# Mutating a minibinder against Vibrio TraG

The target was the IncQ plasmid conjugative transfer protein TraG from Vibrio, possibly just one domain of it.

Target sequence: MKIFTLSFLLLTISFIQGCGEEEVKTVEWYKNHQTERIDLLKLCKNDINKAKTPNCINASNAQSKINLENMLHGDGISIK

Starting binder: SDADIVIRIVEVIQQLARNEPEDTPDNRQFLALLARLKTLAQKRDLKGVAALLDKYKDSFEDPEKRSQLSKFHDKVRRLIASQ

Nothing was measured in the lab: all structures and effects on binding are a model's predictions.

## Round 1: E64V/K71L

E64V/K71L was predicted to be deleterious. On binder helix 4, Glu64 had formed a salt bridge with target Lys65, while Lys71 only grazed target Leu72. The variant could not be placed reliably on the target, plausibly because valine cannot replace the charge pairing. The starting design remained the parent sequence.

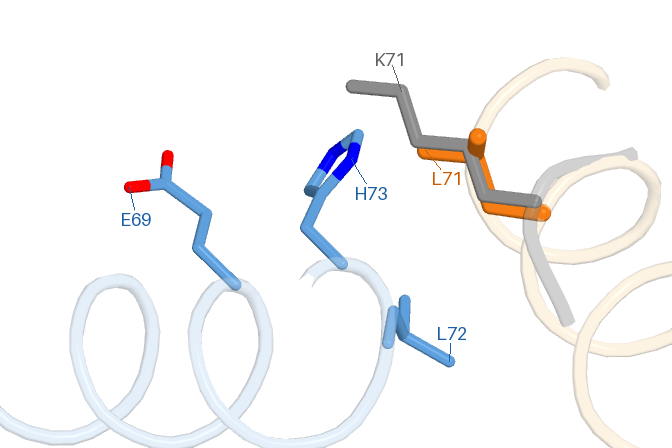
K71L near target Glu69, Leu72 and His73, with the old side chain gray, the new one orange and target residues blue. Here and below, any dashes link polar atoms that lie close in one sampled model; a bond that most other predictions lack is treated as absent in the text.

## Round 2: I5L/Q15T

With I5L/Q15T, the modelled interface improved. On binder helix 1, Ile5 had made no consistent contact, whereas leucine, which branches farther from the backbone, packed against target Met71. Thr15 gave up glutamine's hydrogen bond to target Ser64, but binder Val12 now rested against that serine. The added packing may have outweighed the lost bond, and both mutations were carried forward.

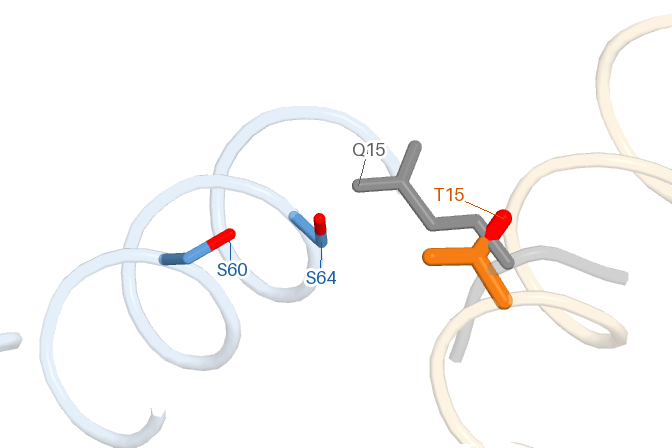
Q15T beside target Ser60 and Ser64.

## Round 3: L5Y/K75I

The L5Y/K75I variant was expected to be a much weaker binder than the parent sequence. Binder Leu5 and Lys75 had lain against target Met71 and Leu72, respectively, and no convincing complex emerged without them. Tyrosine may have been too bulky, or isoleucine too short to match lysine's reach.

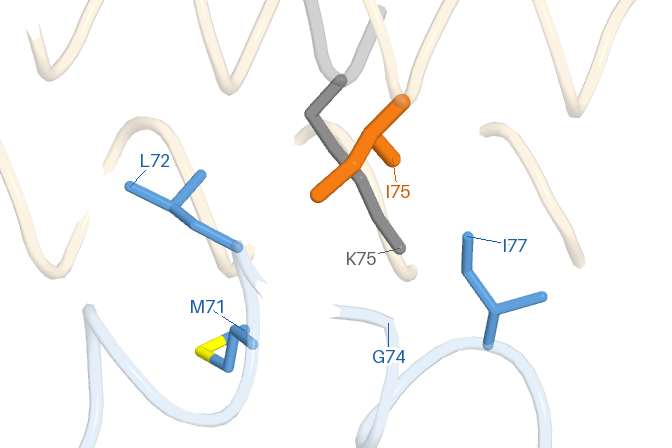
K75I with target Met71, Leu72, Gly74 and Ile77.

## Round 4: K71Y/F72Y

The modelled interface deteriorated sharply with K71Y/F72Y. Binder Lys71 had only brushed target Leu72 and His73, while binder Phe72 packed against that leucine. The variant's placement was uncertain, but a ring at position 71 could have crowded the site, and a hydroxyl at 72 could have been costly to bury.

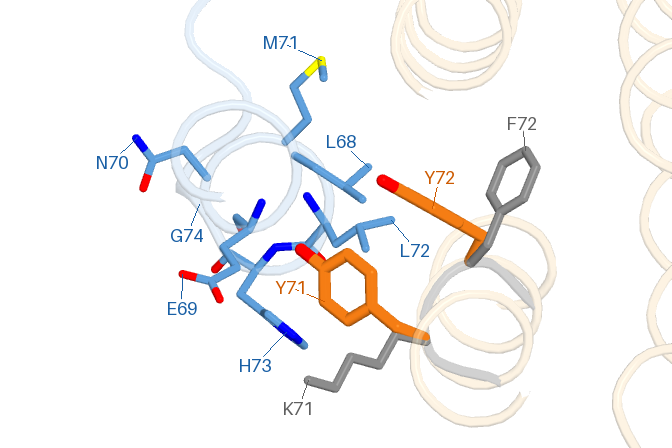
K71Y/F72Y laid onto the earlier design's pose, beside target residues Leu68 through Gly74.

## Round 5: V12T/K71M

V12T/K71M was predicted to be beneficial. Binder Thr12, similar in shape to valine, kept the contacts with target Ser64 and Met71 and added target Leu68. At binder position 71, methionine turned lysine's glancing contact with target Leu72 into packing, as might suit a flexible, uncharged chain beside a leucine. Either could explain the gain, and both joined the parent sequence.

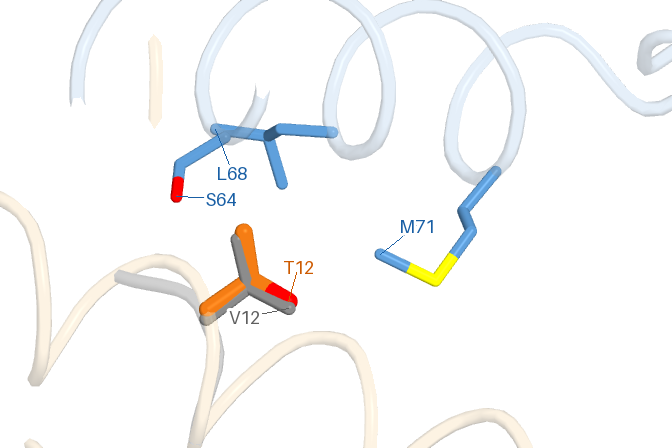
V12T among target Ser64, Leu68 and Met71.

## Round 6: I9L/R78T

I9L/R78T was predicted to be strongly deleterious. Binder Ile9 had packed against target Met71 and Leu72, and binder Arg78 had hydrogen-bonded to the backbone of that leucine. The model found no dependable binding mode. Threonine was probably too short for that bond, though the altered branching at position 9 may also have mattered.

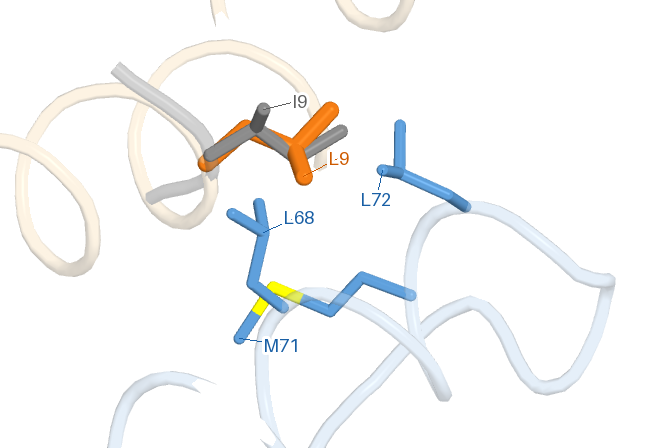
I9L facing target Leu68, Met71 and Leu72.

## Round 7: R8A/F72L

R8A/F72L was predicted to be roughly neutral. Binder Arg8 had packed against target Met71 and binder Phe72 against target Leu72, and the smaller replacements barely reached those partners. This suggested that neither contact was essential. The parent sequence stayed unchanged.

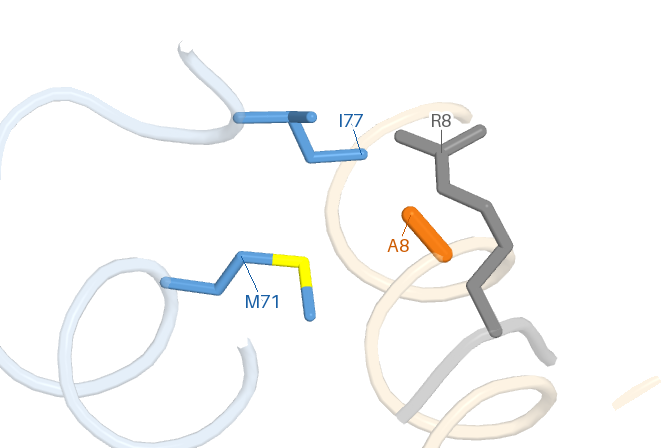
R8A near target Met71 and Ile77.

## Round 8: M71Y/K75W

With M71Y/K75W, the modelled interface deteriorated badly. The binder's Met71 and Lys75 had both leaned on target Leu72. Two large, rigid rings may not have fitted where flexible chains did, although the predicted complex was too uncertain to show this.

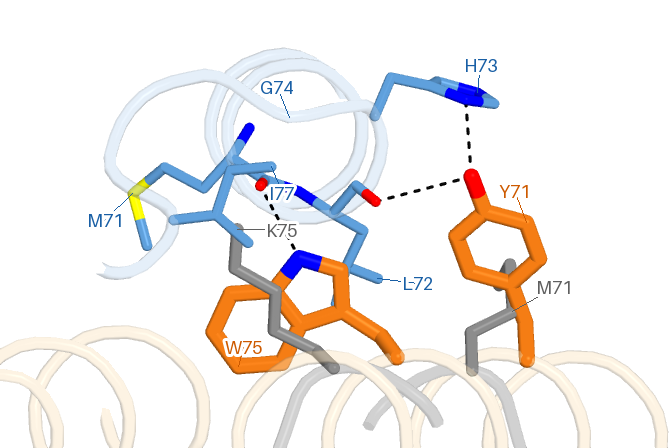
M71Y/K75W around target Met71, Leu72, His73 and Gly74.

## Round 9: T12S/E64D

A far weaker binder was expected from T12S/E64D. Binder Ser12 hydrogen-bonded to the backbone of target Ser64 but lost threonine's packing against target Ser64, Leu68 and Met71. Binder Asp64 did not keep the salt bridge to target Lys65. Each mutation removed just one carbon, a reminder that similar chemistry need not preserve contacts when reach changes.

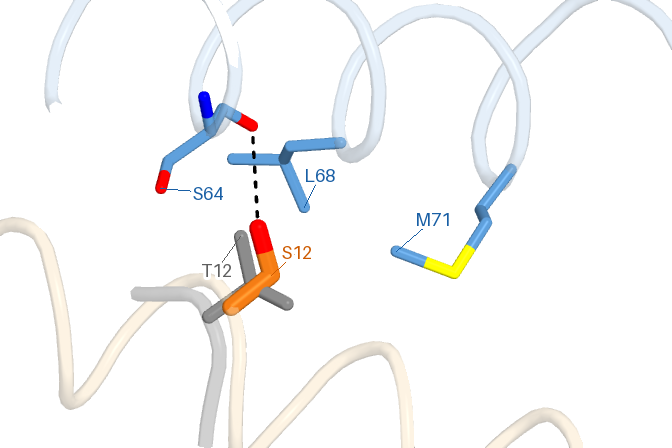
T12S alongside target Ser64, Leu68 and Met71.

## Round 10: R8F/M71L

R8F/M71L made the modelled interface deteriorate substantially. Binder Phe8 still packed against target Met71, and binder Leu71 met target His73 as well as Leu72. Elsewhere, binder Gln68 lost its contact with target Leu68, hinting at a shifted fit, but the contacts did not readily explain so large a decline.

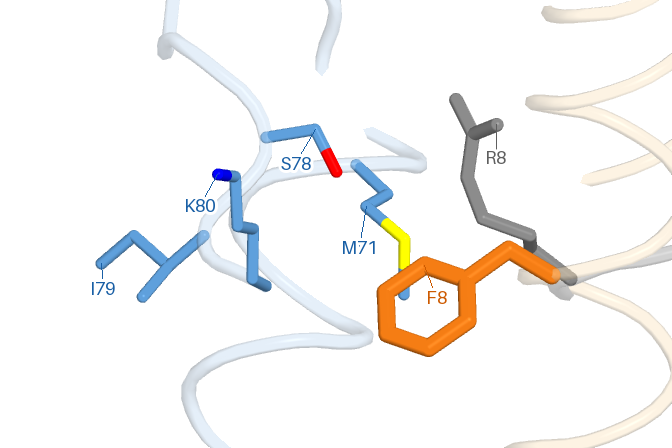
R8F with target Met71, Ser78, Ile79 and Lys80.

## Round 11: I9E/R78L

The pair I9E/R78L was predicted to be highly deleterious. No reliable complex was obtained. Glutamate would have put a charge where binder Ile9 met the target's hydrophobic Met71 and Leu72, while a leucine side chain could not supply binder Arg78's hydrogen bond to the target backbone.

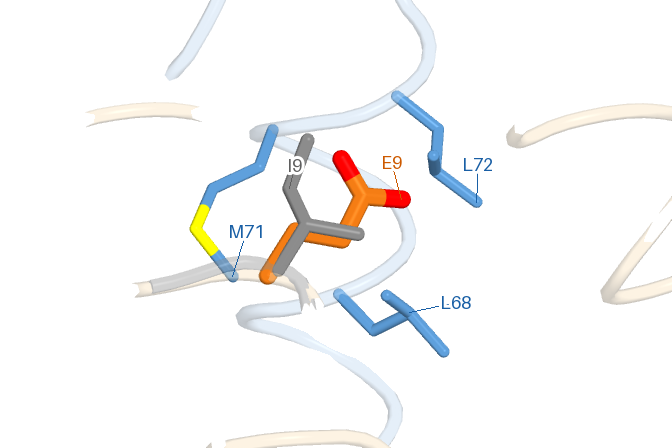
I9E superimposed on the earlier design's pose, near target Leu68, Met71 and Leu72.

## Round 12: E64W/R78F

E64W/R78F was expected to give a much weaker binder. Neither aromatic residue held a steady contact, so the salt bridge to target Lys65 and the hydrogen bond to target Leu72's backbone both vanished. Binder Leu16 also lost target Asn61, and binder Gln68 lost target Leu68. The two polar links may have helped hold the surrounding packing in place.

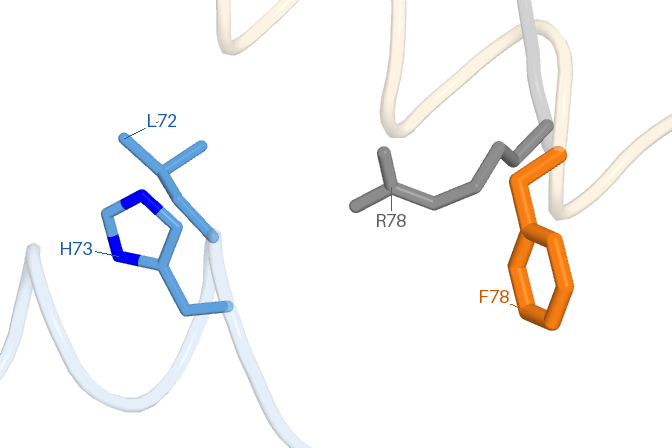
R78F near target Leu72 and His73.

## Round 13: I9W/N19S

After I9W/N19S, the modelled interface deteriorated severely. The binder had no well-defined position on the target. Tryptophan may have overfilled Ile9's space beside target Met71 and Leu72, and serine may have fallen short of target Asn61, which binder Asn19 had engaged through both packing and a hydrogen bond.

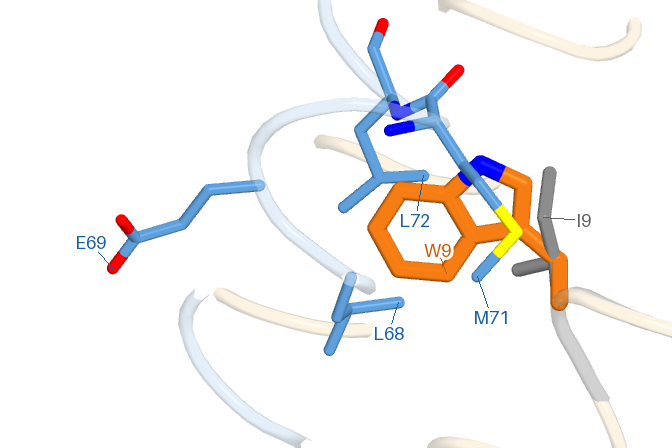
I9W laid onto the earlier design's pose, with target Leu68, Glu69, Met71 and Leu72.

## Round 14: L5V/L16Q

The prediction for L5V/L16Q was strongly deleterious. Binder Leu5 had touched target Met71, and binder Leu16 had lain across target Asn61, Ser64 and Lys65. With no trustworthy complex to inspect, possible causes were valine's shorter reach and glutamine's polarity, since even polar target residues offer carbon atoms for a leucine to cover.

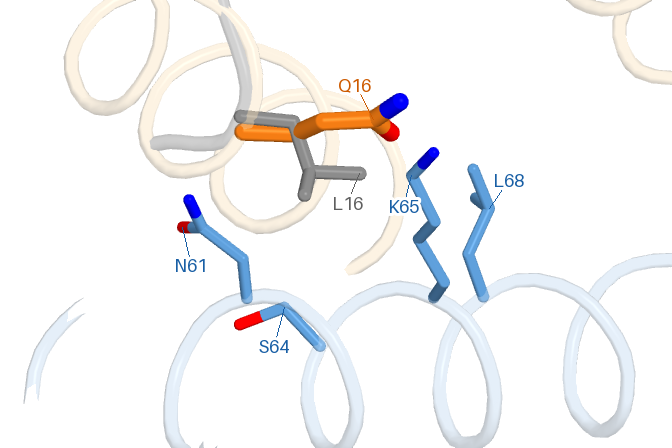
L16Q overlaid on the earlier design's pose, amid target Asn61, Ser64, Lys65 and Leu68.

## Round 15: I13E/K75W

The I13E/K75W variant was expected to be a far weaker binder. The binder's Ile13 and Lys75 had packed against target Leu68 and Leu72, respectively, and the model could not settle on an arrangement for their replacements. A charge beside a leucine was probably unfavorable, and Trp75 had now appeared in two poor variants, though never alone.

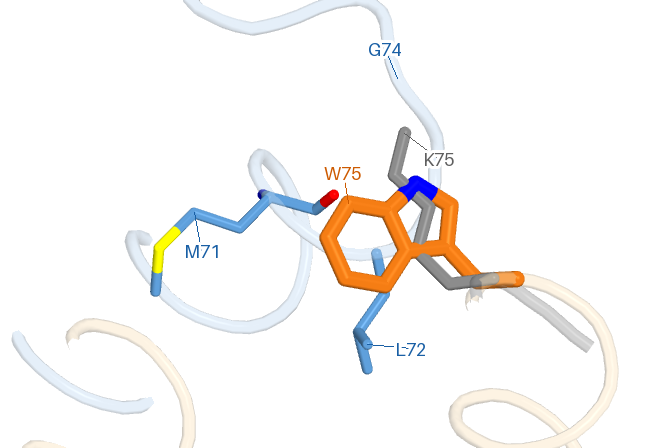
K75W placed on the earlier design's pose, near target Met71, Leu72 and Gly74.

## Round 16: I13L/T15K

The modelled interface improved with I13L/T15K. Binder Leu13 preserved the hydrophobic packing against target Leu68, while binder Lys15 skimmed target Ser60 as well as the Ser64 that threonine had grazed. These small differences did not clearly account for the gain. Both mutations were kept.

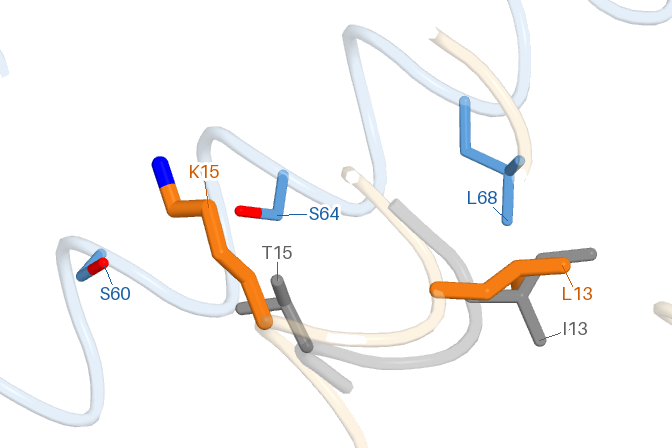
I13L/T15K beside target Ser60, Ser64 and Leu68.

## The best design

The top variant carried I5L/V12T/I13L/Q15K/K71M. Its interface was modelled with confidence, and it was expected to be a much stronger binder than the starting design.

Final sequence: SDADLVIRIVETLQKLARNEPEDTPDNRQFLALLARLKTLAQKRDLKGVAALLDKYKDSFEDPEKRSQLSMFHDKVRRLIASQ

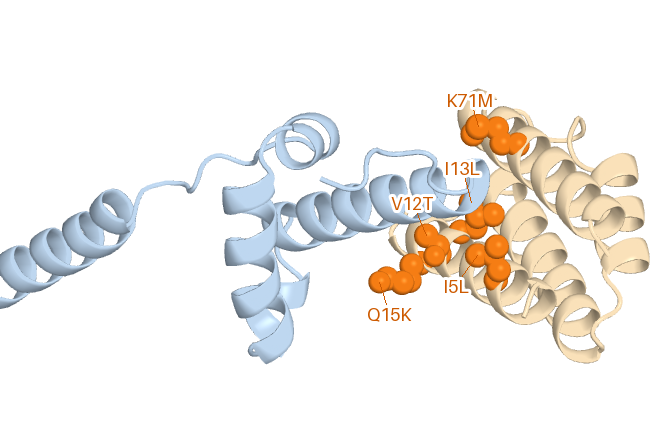
The whole final complex, with the target pale blue, the binder pale orange and side chains that differ from the start as orange spheres.

## What this target wants from a binder

The predictions favored covering the target's Leu68, Met71 and Leu72 with mostly medium-sized, nonpolar side chains. Binder helix 1 supplied Leu5, Ile9 and Leu13, together with the compact, branched Thr12. Helix 4 added the flexible chains of Gln68, Met71 and Lys75, plus Phe72, where leucine appeared tolerable.

Around that patch, the favored designs kept polar residues with enough reach: binder Glu64 for target Lys65, binder Arg78 for the backbone of target Leu72, and binder Asn19 for target Asn61. Binder Leu16 covered target Asn61, Ser64 and Lys65, while binder position 15 needed no hydrogen bond.

The predictions disfavored binders with large rings at positions 5, 9, 71 or 75, negative charge at 9 or 13, a polar residue at 16, or shortened side chains at 12, 19, 64 or 78. Because mutations always came in pairs, these warnings rest on combinations and cannot be pinned on any single substitution.